User: How does an antibody grip a site made largely of loops, where tyrosine rings and a cysteine lie among charged side chains? My target is a bacterial thioredoxin-like fold domain-containing protein.

Target sequence: MKDVILFKLTYCPHCKLALRLQEELFQAHPEWRDIPLQMIDEAEEPELANSYDYYYVPTYYVGGEKVHEGHAEREDIERVFCLAAEEPAAASVNGGQH

Starting Fv: VH: QVQLQESGAGLVKPSETLSLTCGVAGGSRRVTYYSWIRQPPGKGLEWIGEIFDLEDSKYNPSLKSRVTISVDTSKSQFSLKLSSVTAADTAVYYCARALFRANSEPSLAYWGQGTLVTVSS VL: DIQMTQSPSILSASVGDRVTITCRASQSTDDDVAWYQQKPGKAPTLVIYDSSKLQSGVPSRFSGTESGTEFTLTISSLQPDDFATYYCQQHDDDSSTFGQGTKLEIK

Structure prediction before any mutation:
């Protein structure tokens, strides 16, 4: 599992929506609740937020790489947590060898 | 220190489009709400609308069919277009910028000085 | 949509008076209001945000309260600089509305 960082503004409507969709996704994927998630309010921690290269909120980083910036729909957030969960079906070892 | 300045034509003919630009200096490189407000001479403030990002604009329902607010982040500017103007659109037009705080809803902490736009033949 | 009704429209008072300006929302109890001061020929300036919090640089004689759909701005001891027009503003996710204004005049 990779770390997820969410930069947000608590009182931004786009961030309120993202957090609601994120909770819906966690209800559908209970295992994703184990993914390390750090939520940073850029008004509360401006120096930390300024050390990252983004402009719009919400912004998601996975494993230190920016995955999504700006208004997020359900599929955008789903992609974030899929990447963080590291569920590579194509990368799994083929069990055909005994 | 944030500074806002309205610019555009001060005289607009009826039925034409009112067009204003707000230049933003000293602002954070983070997105916030940018708003347009107008005030007819001797009257109160009227909220025209606001924009947060490229796709998140909201407008006063009474003006919604005639108004567009847009942002140009490369020039640190946002703009107002109000189509099909009449004498009722004569007003001082202000641009404003919201301040986000961790513990409260955003509020319009920064205002331009205002520019009078007169709609007259 | 939410309407904001200010009262009074005009308030005459003397230096040193305590004055209260009221703004009522037509609905909603969870939204905060902001209060603005405007002097003739000038842009509005923010006085109170979040219904009761004082903007930086604003004198402590200004205060705000909220009860249900009623919001107040109080000036505890008027100074000459306080004669101006005051507006409340409610902002929600869909729109924003200013009250019609209260002109505070010298008696």

Expert: It has to cover the nonpolar surfaces while giving nearby polar groups suitable partners. Everything said here about structures and binding comes from computation, not measurement. Numbering is sequential along each chain; H: and L: mark the antibody's heavy and light chains, and target residues have no prefix.

Initially, CDR-H1 lies against Y54, Y55 and Y56, CDR-H2 against C12 and H14, and CDR-H3 around Y11. Each mutant is compared with the parent sequence, meaning the best design so far.

User: Is it true that H:D53H, H:S104V and H:E105W would leave binding unaffected?

Expert: No, predicted binding drops. In the parent sequence, H:D53 rests against Y56, H:S104 grazes Y11, and H:E105 lies on Y11 while forming a salt bridge with K16. Tryptophan cannot keep that charge pair, which may contribute, but the mutant has no reliable pose to inspect.

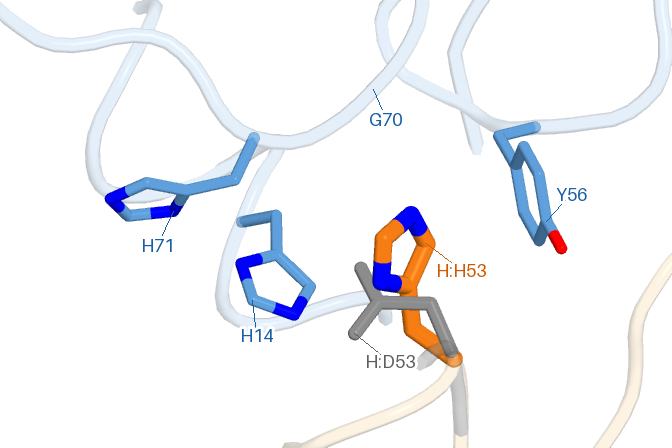
H:D53H near H14, Y56 and H71, with the old side chain gray, the new one orange and target residues blue. Throughout, dashed lines are the polar contacts of just the one model drawn; only those that persist from model to model count as bonds in the text.

User: What are H:R29I, H:Y33M and H:F100V likely to do to binding?

Expert: Likely diminish it, the prediction says. H:R29 brushes N50 and Y55, H:Y33 meets P13, and H:F100 in CDR-H3 covers L9, Y11 and C12. Valine may be too short to span that patch, though the new contacts are uncertain and any of the edits could be responsible.

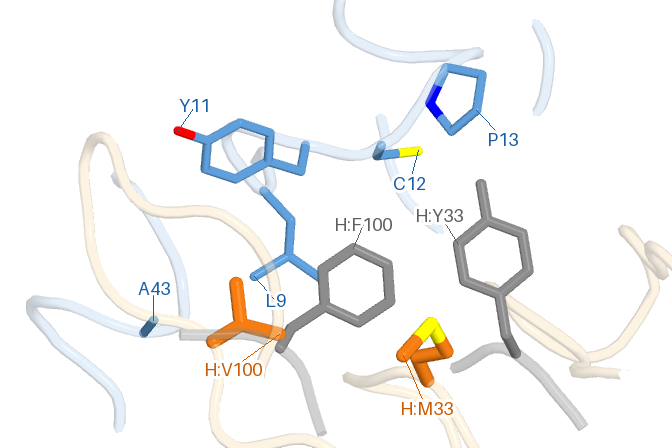
H:F100V and H:Y33M beside L9, Y11, C12 and P13.

User: Sort H:V31I with H:F52Y and H:E105L into one of three bins: stronger binder, weaker binder, or no change.

Expert: Weaker binder, as modelled. H:V31 sits against Y55 and Y56, and H:F52 against C12, H14 and V57. An extra methyl or hydroxyl might crowd these contacts, while leucine gives up the charge facing K16. Without a dependable pose, these remain guesses.

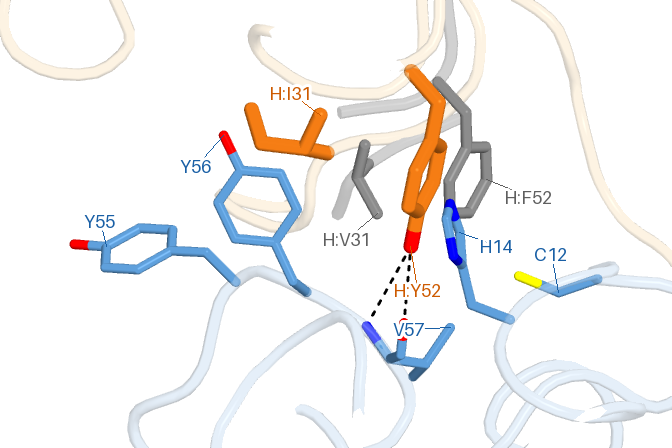
H:F52Y and H:V31I among C12, H14, Y55, Y56 and V57.

User: Would H:S104A and H:E105R leave binding unaffected?

Expert: Yes, essentially unaffected in the prediction, so the parent sequence stays. Both positions keep their contact with Y11, but arginine puts a positive charge near K16, which now pairs with L:D93. That bridge may help offset the repulsion and the lost contacts of H:D56 with H14, H:T73 with Y55 and H:F100 with C12.

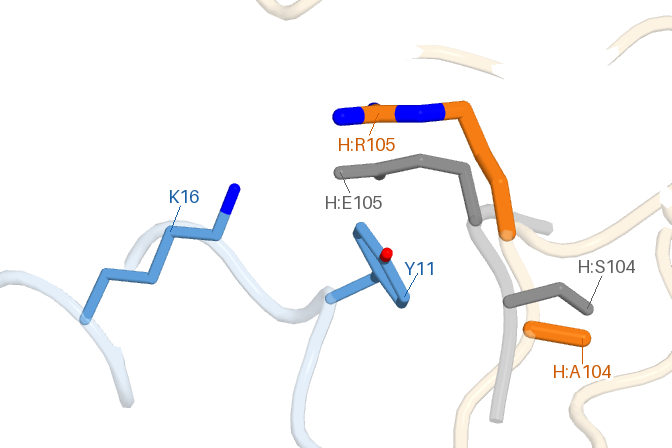
H:E105R and H:S104A next to Y11 and K16.

User: What should I expect from H:D53N with H:F100D?

Expert: Diminished binding is predicted, with no trustworthy placement of the antibody. Asparagine removes a charge beside Y56, and aspartate replaces the ring covering L9, Y11 and C12. Burying a carboxylate on that largely nonpolar patch is plausibly costly, although its effect is not isolated.

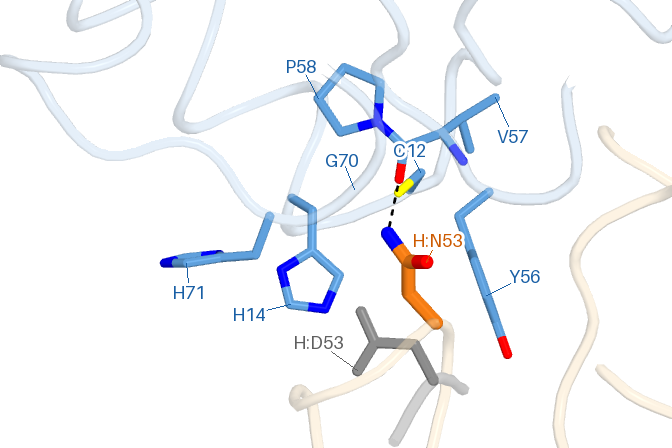
H:D53N with C12, H14, Y56, V57 and H71.

User: Stronger, weaker or no change for H:F100R with H:E105Y?

Expert: Weaker, by prediction. The phenyl ring on L9, Y11 and C12 becomes a flexible cation, and the acidic partner of K16 becomes neutral. Either loss could matter; where the new side chains settle is unresolved.

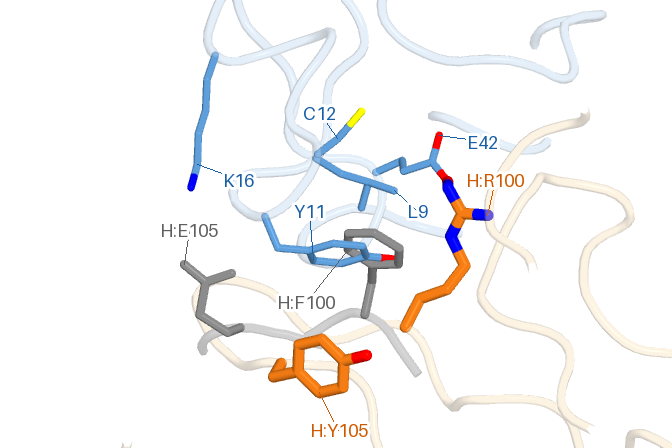
H:F100R and H:E105Y near L9, Y11, C12 and K16.

User: Is binding indifferent to H:R30W, H:F100D and H:R101P?

Expert: No, it is expected to drop, and no clear pose emerges. H:R30 lies against E42 and Y54 and hydrogen-bonds to the backbone of A49 and Y54, which tryptophan would struggle to reproduce. The H:F100 ring also goes, and proline may distort CDR-H3 where H:R101 skims Y11 and A43.

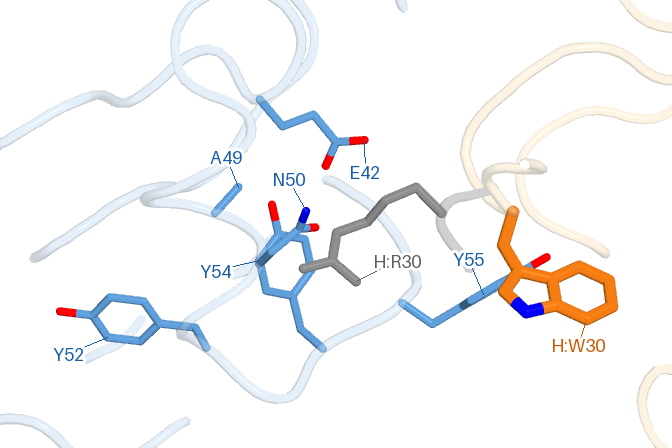
H:R30W, laid onto the parent sequence's pose, near E42, A49 and Y54.

User: What are H:R29V, H:V31W and H:F100E likely to do?

Expert: Likely diminish binding, according to the model, which cannot place this mutant reliably. H:R29 has only glancing contacts, so I suspect the other edits more: tryptophan may be too bulky against Y55 and Y56, and glutamate brings charge to the patch around L9.

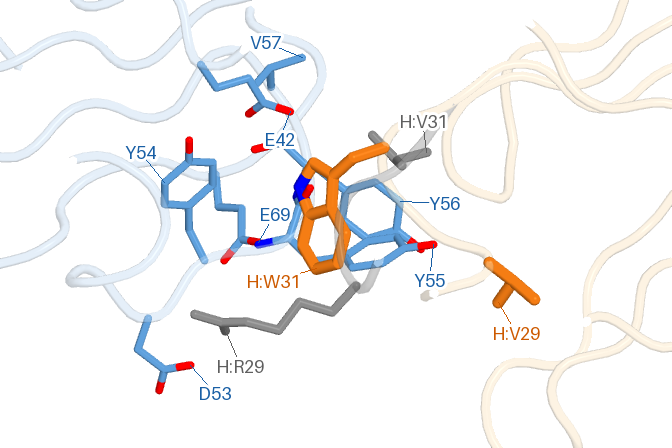
H:V31W and H:R29V, laid onto the parent sequence's pose, beside Y54, Y55 and Y56.

User: Which bin takes H:R30M, H:V31M and H:N103Y?

Expert: Predicted weaker binder. Methionine cannot supply the side-chain hydrogen bonds of H:R30, and it is longer and floppier than the valine against Y55 and Y56. Tyrosine adds bulk where H:N103 just reaches Y11. The resulting geometry is uncertain, so the cause stays open.

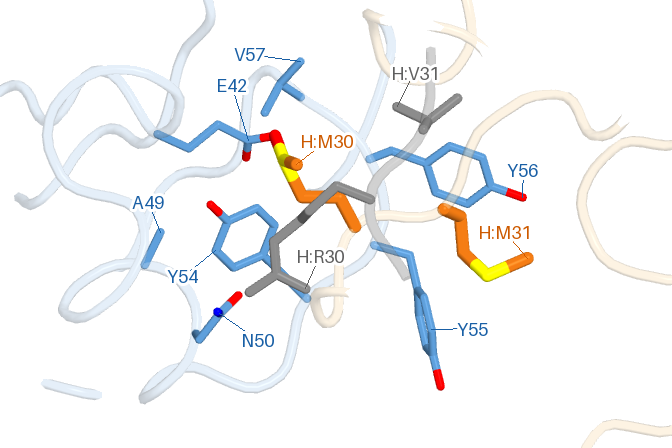
H:R30M and H:V31M with A49, Y54, Y55 and Y56.

User: Is it true that H:S104A alone would leave binding unaffected?

Expert: No, computed binding rises, and this becomes the parent sequence. Alanine grazes Y11 just as serine does, while H:F52 loses V57 and H:D56 loses H14, so the contacts do not explain the gain. The result does suggest that H:E105R cancels this benefit when the two are combined.

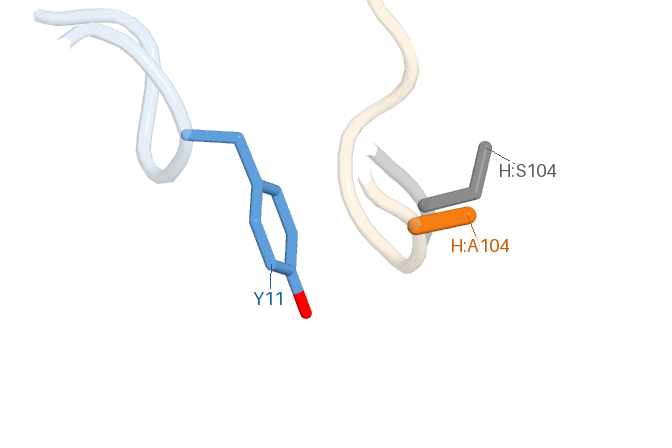
H:S104A beside Y11.

User: What's adding H:S28R and H:N103D likely to do?

Expert: Likely enhance binding, as predicted here, and both edits carry forward. H:S28 in CDR-H1 has no steady contact, whereas arginine just reaches Y55; H:D103 brushes Y11 like the asparagine it replaces. Longer reach may help, but such faint contacts cannot assign the credit.

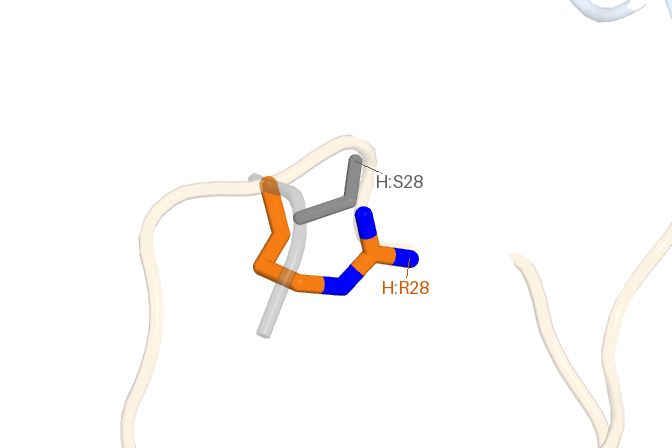
H:S28R, with no target residue close enough to draw.

User: How would you bin H:D56Y with H:R101Y?

Expert: Stronger binder in the model, making it the parent sequence. Neither H:D56 nor H:Y56 holds a steady contact here, and H:Y101 skims Y11 and A43 as arginine does. Neighbouring H:A102 newly settles against A43, so a small loop adjustment may contribute.

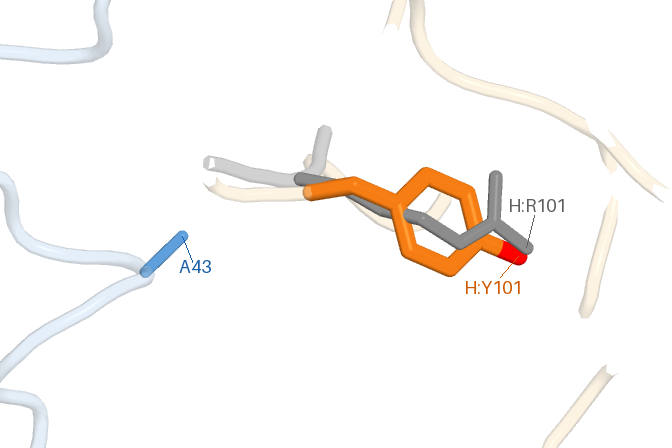
H:R101Y next to A43.

User: Would H:V31E leave binding as it is?

Expert: No, predicted binding falls, so valine stays. H:V31 nestles against Y55 and Y56 and shares a backbone-to-backbone hydrogen bond with Y55; glutamate keeps only the Y56 contact. H:R28 also loses a contact with N50. New contacts from H:R29 to Y55 and H:Y33 to P13 apparently fail to compensate. A compact nonpolar side chain probably seats this loop better against the tyrosines.

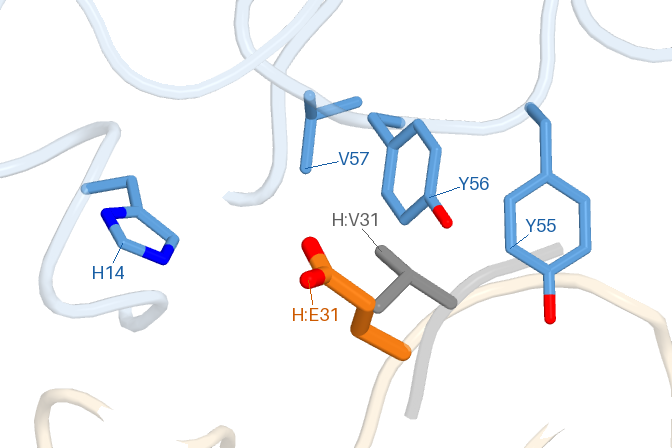
H:V31E among H14, Y55, Y56 and V57.

User: What are H:Y33L, H:E55H and H:Y101R likely to do to binding?

Expert: Likely enhance it, by the prediction, and all three enter the parent sequence. Leucine gives up a faint touch on P13, and the restored H:R101 still skims Y11 and A43. H:H55 meets H71, where glutamate has no steady partner. H:F52 regains V57 and H:D53 gains H14, while H:R30 leaves E42 and H:A102 leaves A43. A closer fit of CDR-H2 may explain the gain, though no edit is isolated.

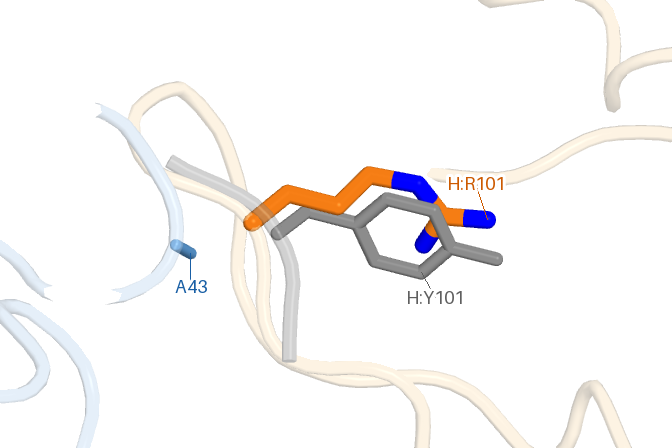
H:Y101R next to A43.

User: Sort H:R30Y with H:A104I: stronger, weaker or no change?

Expert: A far weaker binder is predicted, without a credible pose. In the parent sequence, H:R30 hydrogen-bonds to N50 and the backbone of A49, Y52 and Y54, a network that tyrosine's hydroxyl is unlikely to replace. Isoleucine may also crowd Y11, which alanine only grazes.

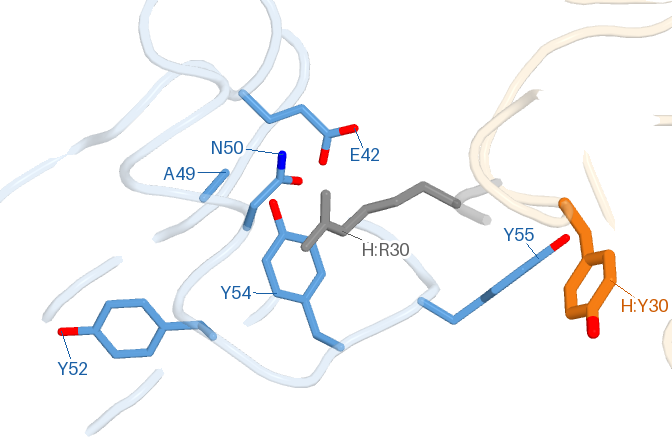
H:R30Y, laid onto the parent sequence's pose, near A49, N50, Y52 and Y54.

User: Is it true that H:R30S, H:F52S and H:D53P would leave binding unaffected?

Expert: No, modelled binding drops sharply. H:S30 bonds to E42 in place of the arginine network. H:S52 bonds to H14 but lacks the ring's packing on C12, H14 and V57, and H:P53 loses H14 and scarcely reaches Y56. H:R29 takes over backbone bonds to A49 and Y54, yet H:V31 loses Y55 and H:H55 loses H71, suggesting that both loops sit less snugly.

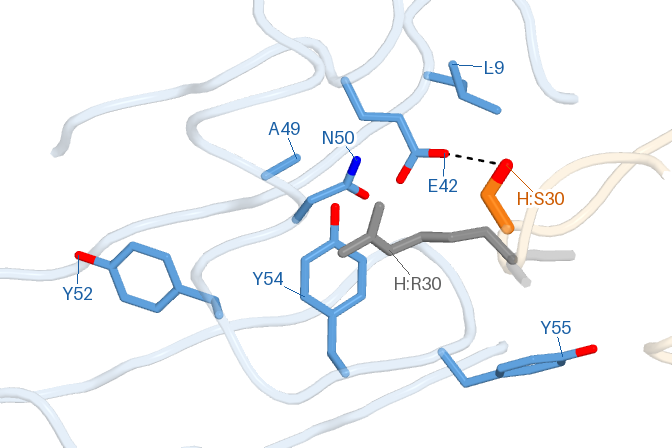
H:R30S with E42, A49, N50, Y52 and Y54.

User: Which design comes out best overall?

Expert: The one carrying H:S28R, H:Y33L, H:E55H, H:D56Y, H:N103D and H:S104A. It is predicted to bind far better than the start, with a confidently modelled interface.

Its sequence: VH: QVQLQESGAGLVKPSETLSLTCGVAGGRRRVTLYSWIRQPPGKGLEWIGEIFDLHYSKYNPSLKSRVTISVDTSKSQFSLKLSSVTAADTAVYYCARALFRADAEPSLAYWGQGTLVTVSS VL: DIQMTQSPSILSASVGDRVTITCRASQSTDDDVAWYQQKPGKAPTLVIYDSSKLQSGVPSRFSGTESGTEFTLTISSLQPDDFATYYCQQHDDDSSTFGQGTKLEIK

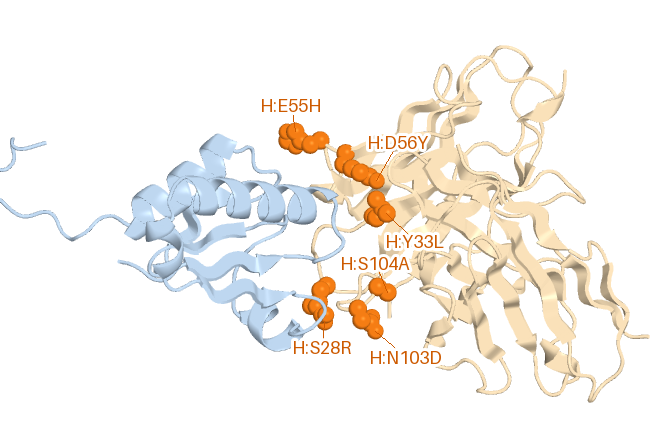
The whole final complex, with the target pale blue, the binder pale orange and side chains that differ from the start as orange spheres.

User: So what does this target want from a binder?

Expert: The predictions favor a heavy-chain interface combining hydrogen bonds with nonpolar cover. Arginine at H:30 supplies donors to N50 and the backbone of A49, Y52 and Y54, and compact valine at H:31 fits Y55 and Y56. Phenylalanines at H:52 and H:100 cover the region around C12, aspartate at H:53 bonds to H14, and glutamate at H:105 pairs with K16.

Around that core, they favor alanine at H:104. The best design also places H:R28 on N50, H:H55 on H71 and H:Y56 on P13, although those edits are never assessed alone.

The predictions argue against glutamate at H:31 and, less directly, a positive charge facing K16. Every mutant replacing H:R30, H:F52, H:D53 or H:F100 is also predicted to bind more weakly. Each carries other edits too, so the individual costs are unknown, but the cautious choice is to keep that arginine, that aspartate and both rings.